Q: The target is an MmcQ/YjbR family DNA-binding protein from a Chloroflexota bacterium.

Target sequence: MTDRSNGHGPSDLAAAVELAVAGLDDVERREAESAVEFARAGRVFAVVEGQSASYRLTPAVARAALGTPDTTPSQRGSDWVTFRPLTLDRFALDRAIAWLESAWRKAAT

Starting nanobody, numbered sequentially along the chain: QVQLQESGGGLVQPGGSLRLSCAASGSTISRNLLGWYRQPPGKQREWVATINPVGMTIYADSVKGRFAISRDNAKNTVYLQMNDLKPEDTAVYYCNAYRLGTQSWGQGTQVTVSS

Co-folded model of the target and the binder:
């Protein structure tokens, strides 16, 4: 019964990403011990881990994303952005979906 | 192009229930993310609930446990069951269909929760 949305069960962000992935073609889902990876044609484009999601984006989209709240550069690479919102409001949901799709498009090549 | 039309709004007492419907036309919504949003008087539109093509759902904290979103792809329709309604739920409710950067919005239906 303890529900802190902190380290217990899927986060709201993780649920939103999983929900959005269902509308994308050709996605490979790989579940690891602490993370869920999403790949297209063998290229990982998004990773959900705990209360964060990381996206592999073009330089222009990554720069724009880093200008918004709750984003940080990722240790996964210079083209990766990590997003960790405190709450999943309208604007956090929109960003999570848009970046997932942008990353998915980039992974096509 | 998807056209959306909401129905089922009205006046209800606190603690009551309403079921909103959103009928889509112009194309199928089977591949869309479908959502409900609301705009309380004098406030910005806020997200309420989303359902994906395979029936996974997510909810805003303010409605968890009281509202249920569902879809019927055969009828090209999305629903919002609203239970235990509170005065704070008073708003114009909009449905939304989203796919790959394209959004369609309905014109809204008024829900008023008042004694």
């Amino acid at each position: 019964m303890t529900d802190r949305s902190n380290g217990h069960g899927p986060s709201d962000l993780a649920a939103a990403v999983e929900l959005a992935v269902a509308g994308l073609d050709d996605v490979e889902r790989r579940e690891a011990e602490s993370a869920v990876e999403f790949a297209r044609a063998g290229r990982v484009f998004a990773v959900v881990e705990g209360q964060s999601a990381s996206y592999r984006l073009t330089p222009a989209v990554a720069r724009a994303a880093l200008g918004t709240p709750d984003t940080t550069p990722s240790q996964r690479g210079s083209d990766w952005v990590t997003f960790r919102p405190l709450t999943l409001d309208r604007f956090a949901l929109d960003r999570a979906i848009a970046w997932l799709e942008s990353a998915w498009r980039k992974a096509a090549t | 192009q998807v056209q959306l039309q909401e129905s089922g709004g009205g006046l209800v007492q606190p603690g009551g229930s309403l079921r909103l419907s959103c009928a889509a036309s112009g194309s199928t919504i089977s591949r869309n993310l479908l959502g409900w949003y609301r705009q309380p008087p004098g406030k910005q539109r806020e997200w309420v609930a989303t359902i994906n093509p395979v029936g996974m759902t997510i909810y805003a904290d303010s409605v968890k446990g009281r509202f249920a979103i569902s879809r019927d792809n055969a009828k090209n329709t999305v629903y919002l069951q609203m239970n235990d309604l509170k005065p704070e739920d008073t708003a114009v409710y909009y449905c939304n269909a989203y796919r790959l950067g394209t959004q369609s919005w309905g014109q809204g239906t008024q829900v008023t929760v008042s004694s």

A: All structures and effects on binding here are computed, with nothing measured in the lab.

Q: The binder's Y98, in CDR3, lies against the target's I97 and E101 and hydrogen-bonds to E101. Is Y98F a predicted improvement or a regression?

A: A large regression, with no reliable pose. Phenylalanine keeps the ring but lacks the hydroxyl, so the bond to E101 probably matters.

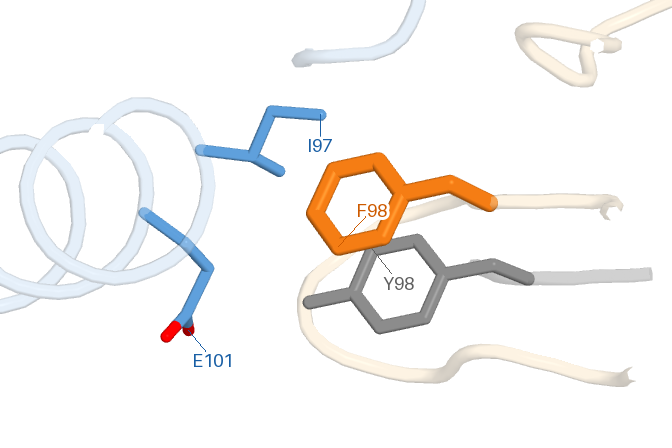
Y98F beside the target's I97 and E101, with the old side chain gray, the new one orange and target residues blue. Here and below, any dashes link polar atoms that lie close in one sampled model; only those that persist from model to model count as bonds in the text.

Q: The binder's Q103, in CDR3, has no lasting contact. With Q103R, does the modelled nanobody hold on as well?

A: Yes, and even better, so this becomes the baseline. Arginine forms a salt bridge with the target's D94, apparently using a charge that glutamine left unpaired.

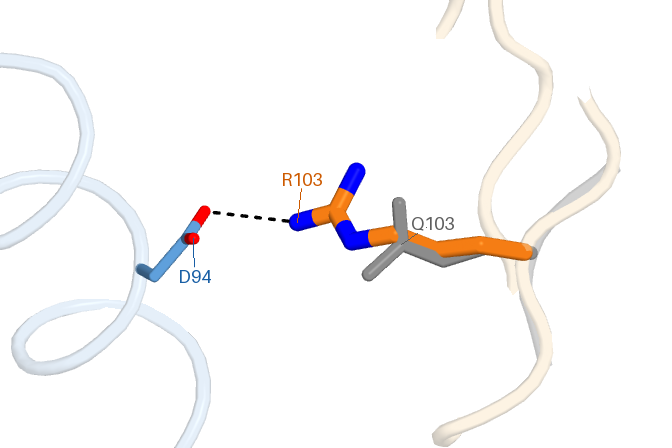
Q103R with the target's D94.

Q: The binder's L33, in CDR1, rests on the target's L19. Is L33I expected to favour binding or disfavour it?

A: It strongly disfavours it. Isoleucine touches L19 and A20, and the binder's L100 gains a backbone hydrogen bond to the target's E101. These contacts don't explain the loss, though branching nearer the backbone may fit poorly.

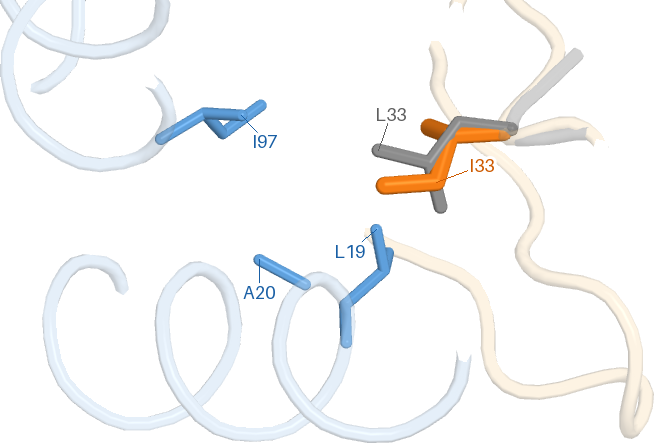
L33I with the target's L19, A20 and I97.

Q: In CDR3, the binder's L100 leans on the target's E101. Is L100F a predicted gain or a loss?

A: A large loss, although the ring reaches L24 and W104 as well as E101. Perhaps the site needs leucine's particular size and shape.

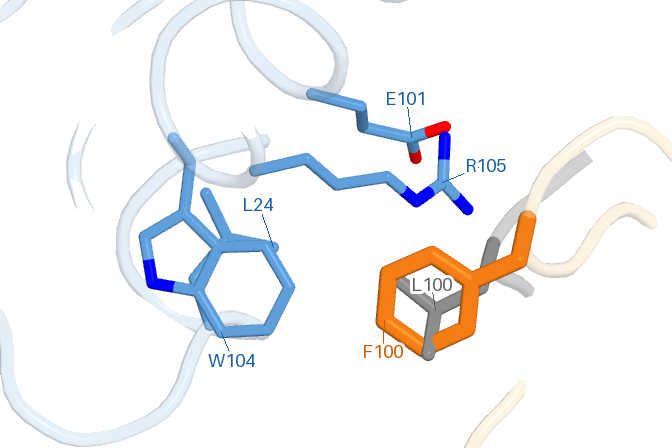
L100F with the target's L24, E101, W104 and R105.

Q: R103Y replaces the binder's arginine that pairs with the target's D94. Is the predicted grip as good?

A: No, it is far weaker. Tyrosine finds no stable partner, which supports the idea that positive charge is what helps here.

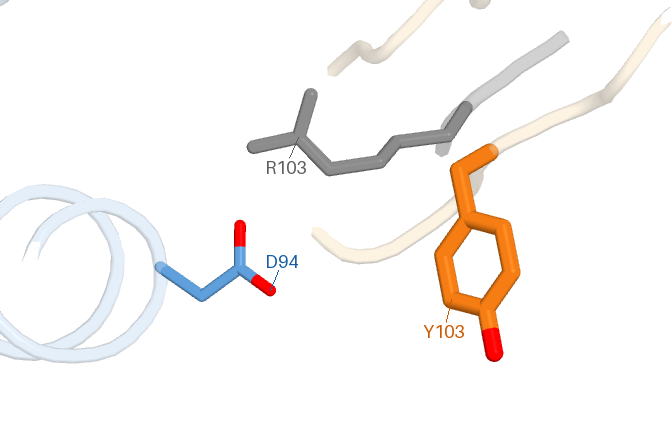
R103Y with the target's D94.

Q: Y98E swaps the binder's tyrosine, against the target's I97 and E101, for an acid. Does the model favour that?

A: It strongly disfavours it and cannot place the nanobody with confidence. Glutamate removes the ring and would probably be repelled by E101.

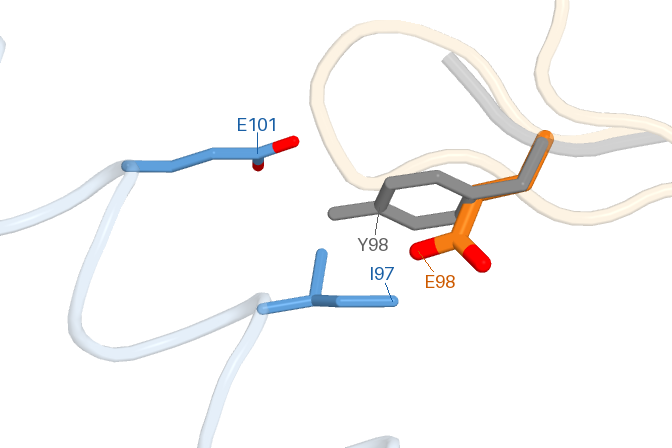
Y98E laid onto the baseline's pose, with the target's I97 and E101.

Q: The binder's T57, in CDR2, only grazes the target's L19. Is T57A a computed improvement or a regression?

A: An improvement, and it joins Q103R in the baseline. Alanine grazes L19 too, so the contacts leave the gain unexplained.

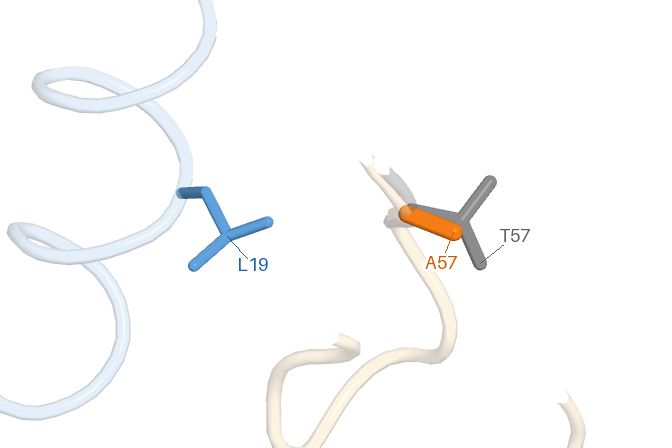
T57A with the target's L19.

Q: The binder's T50, in CDR2, sits against the target's L19. Is the T50Y mutant expected to hold on as well?

A: No, much less well. Tyrosine touches L19, L93 and I97, but the binder's framework W47 loses the target's L88. The bulky ring may push neighbouring surfaces apart.

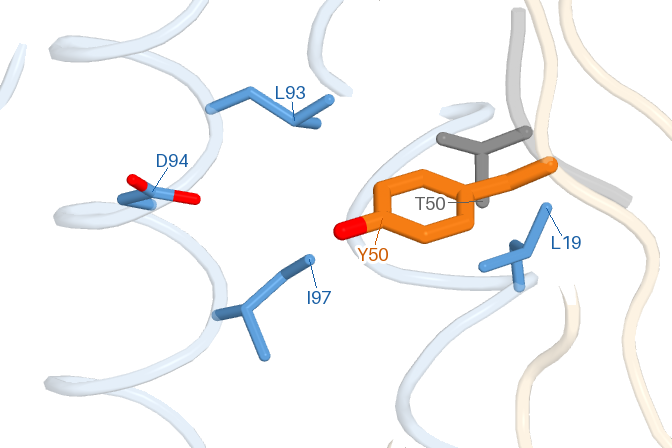
T50Y with the target's L19, L93, D94 and I97.

Q: The binder's G101, in CDR3, just brushes the target's E101. Does G101A help or hinder predicted binding?

A: It hinders it, even though the backbones of the binder's A101 and L100 now hydrogen-bond to E101. The contacts don't account for this; the loop may prefer glycine's backbone freedom.

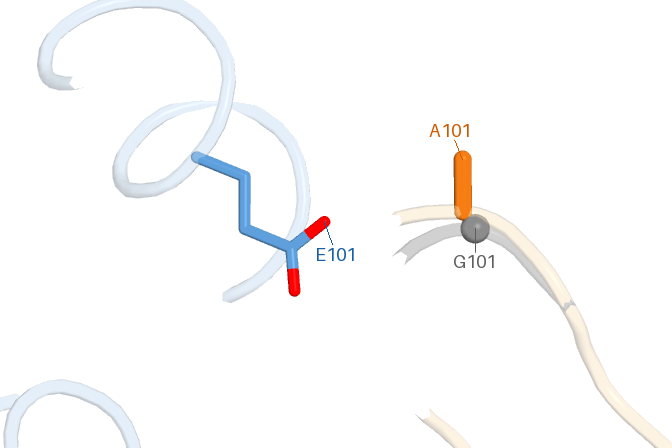
G101A with the target's E101.

Q: L100A shortens the binder's leucine resting on the target's E101. Is that a step forward or back in the model?

A: A long step back. Alanine hardly reaches E101, and the binder's R99 loses its hydrogen bond to the backbone of the target's G23. With larger and smaller residues both faring badly, leucine seems sized to brace this loop.

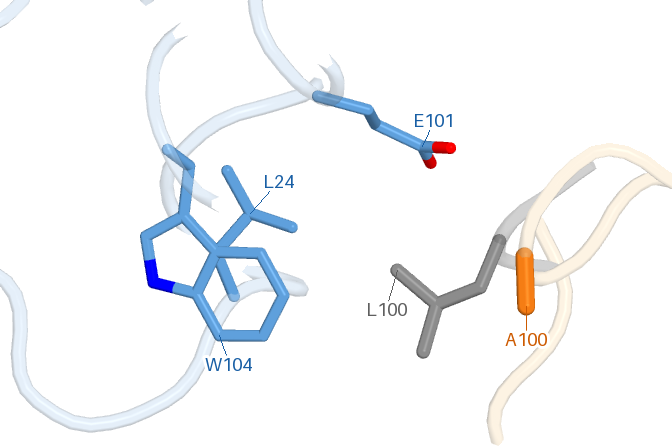
L100A with the target's L24, E101 and W104.

Q: The binder's A57 lightly touches the target's L19. With A57L, is the predicted hold as good?

A: No, it is far poorer, and no dependable pose emerges. There may be too little room for leucine.

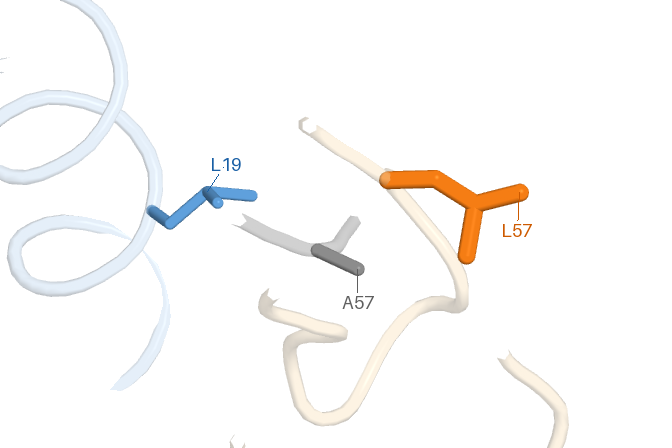
A57L with the target's L19.

Q: Y98K puts a positive charge where the binder's tyrosine meets the target's I97 and E101. Is that expected to favour binding?

A: It strongly disfavours it. Lysine pairs with the target's D94 instead. The binder's P53 and L100 pick up the target's G23 and W104 respectively, and its G101 backbone bonds to E101. Seemingly none of this replaces a ring and hydroxyl together.

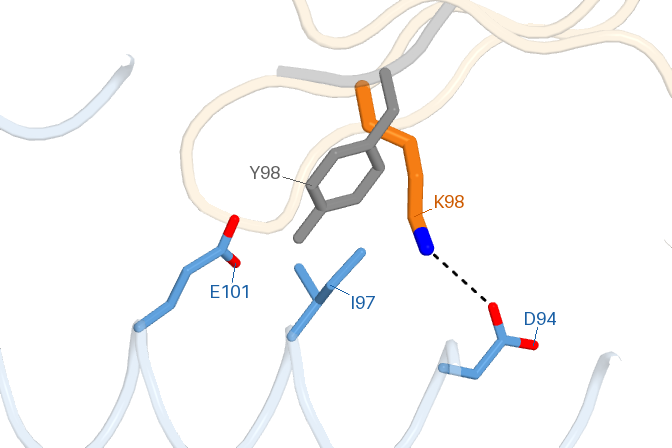
Y98K with the target's D94, I97 and E101.

Q: The binder's N52, in CDR2, lies against the target's L19 and hydrogen-bonds to its backbone. Is N52G a predicted improvement or a regression?

A: An improvement, and it is carried into the baseline. Glycine gives up that bond and scarcely touches L19. However, the binder's P53 and V54 now settle on the target's A22, and its R31 bonds to the target's G23 backbone. Removing the side chain probably lets the loop lie closer to the helix.

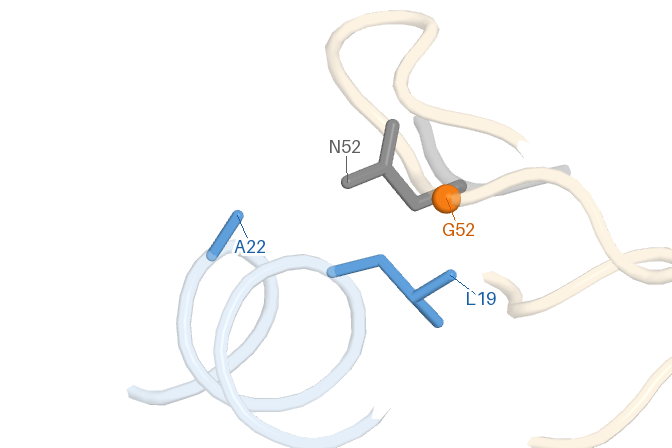
N52G with the target's L19 and A22.

Q: The binder's I58, in CDR2, covers the target's A15, A16 and L19. Does the I58S mutant hold on as well in the model?

A: No, far less well, and its placement is uncertain. A small polar serine would likely leave this hydrophobic helix face uncovered.

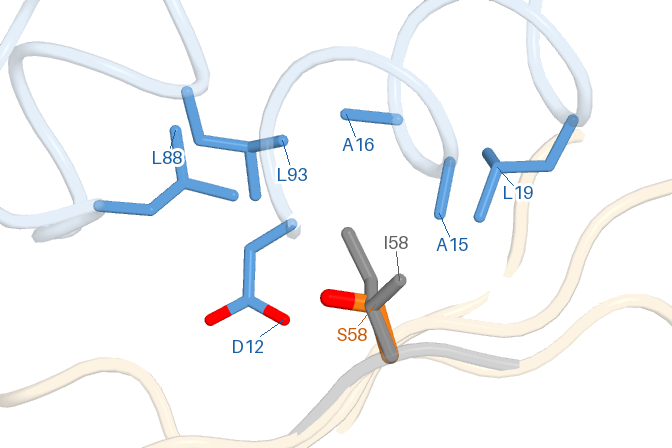
I58S laid onto the baseline's pose, with the target's D12, A15, A16, L19, L88 and L93.

Q: The binder's M56, in CDR2, lies along the target's A15, E18 and L19. Does M56Y favour or disfavour computed binding?

A: It disfavours it. Tyrosine keeps E18 and L19 but loses A15. Flexible methionine may follow the helix better than a rigid ring.

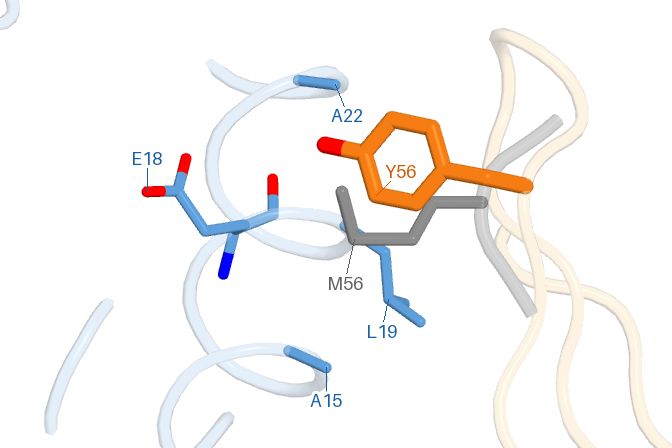
M56Y with the target's A15, E18, L19 and A22.

Q: The binder's P53, in CDR2, rests on the target's A22. Is P53E a predicted gain or a loss?

A: Neither; it performs on par, and the baseline keeps proline. Glutamate only skims A22 and G23, and the binder's V54 loses A22, suggesting that those contacts are individually dispensable.

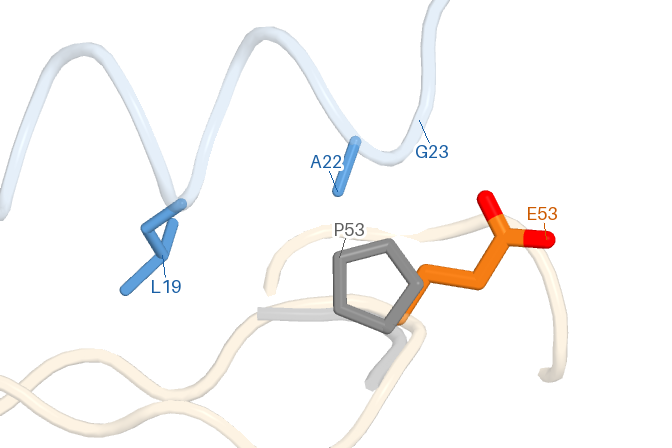
P53E with the target's L19, A22 and G23.

Q: A57T restores threonine where the binder's alanine grazes the target's L19. Is the expected hold as good?

A: Yes, about as good, with the same faint contact, and alanine stays. Its earlier advantage doesn't reappear with G52 present, so it may depend on the surrounding loop.

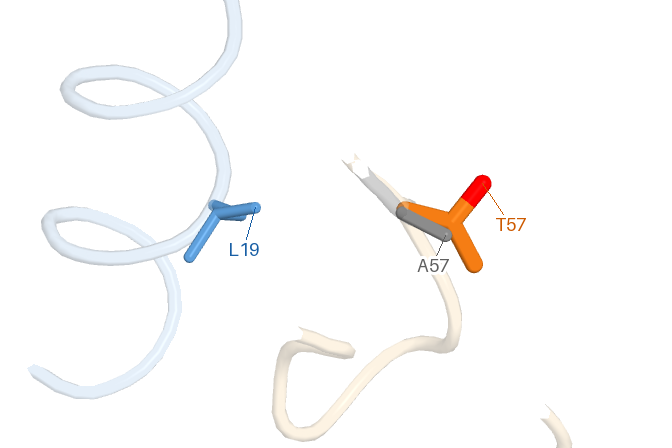
A57T with the target's L19.

Q: The binder's V54, in CDR2, touches the target's A22. Does V54R favour predicted binding or disfavour it?

A: Neither, it seems, and valine stays. Arginine still meets A22, probably through its hydrocarbon stem, and gains no charged partner.

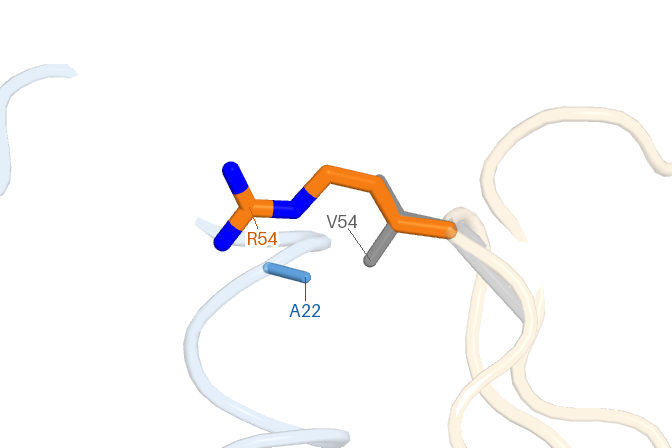
V54R with the target's A22.

Q: The binder's G52 has only a slight contact with the target's L19. Is G52V a modelled improvement or a regression?

A: A large regression, without a trustworthy pose. Branched valine may block the close approach that glycine allows.

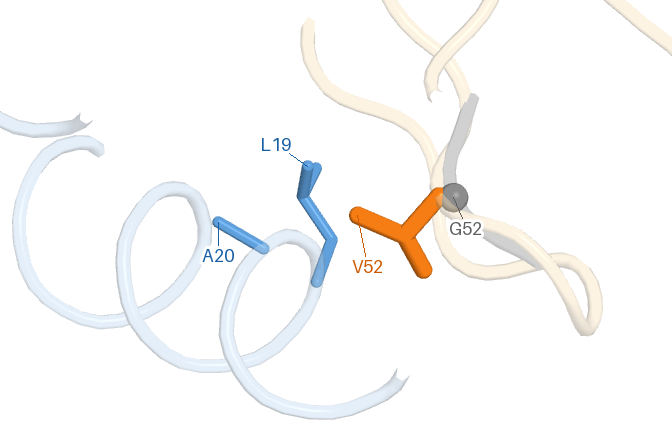
G52V laid onto the baseline's pose, with the target's L19 and A20.

Q: Which design comes out best overall?

A: The one carrying Q103R, T57A and N52G. It is predicted to bind far better than the start, with a confidently modelled interface.

Final sequence: QVQLQESGGGLVQPGGSLRLSCAASGSTISRNLLGWYRQPPGKQREWVATIGPVGMAIYADSVKGRFAISRDNAKNTVYLQMNDLKPEDTAVYYCNAYRLGTRSWGQGTQVTVSS

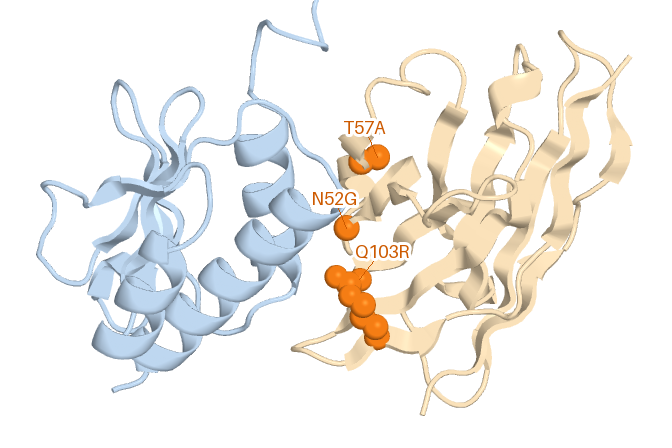
The whole final complex, with the target pale blue, the binder pale orange and side chains that differ from the start as orange spheres.

Q: What does this target want from a binder?

A: The predictions favour hydrophobic cover for the target's helix face at A15, A16, L19 and A20, supplied by the binder's L33, flexible M56 and I58. At the target's I97 and E101 they favour tyrosine at binder position 98, with both ring and hydroxyl, supported by L100 and G101. The target's D94 calls for positive charge, here arginine at 103.

They also favour compact binder residues near the target's L19: threonine at 50, glycine at 52, and alanine or threonine at 57. Positions 53 and 54 accept the charged replacements tried. The final model also sets the binder's W47 against the target's L88, R90 and L93, and pairs its R31 and K64 with the target's D25 and D12, though no edit tests these directly.

The predictions argue against extra bulk at binder positions 50, 52, 56, 57 and 101, shrinking I58, resizing L100, or replacing Y98. Even leucine to isoleucine at 33 is costly, and added contacts alone are no sign of a better fit.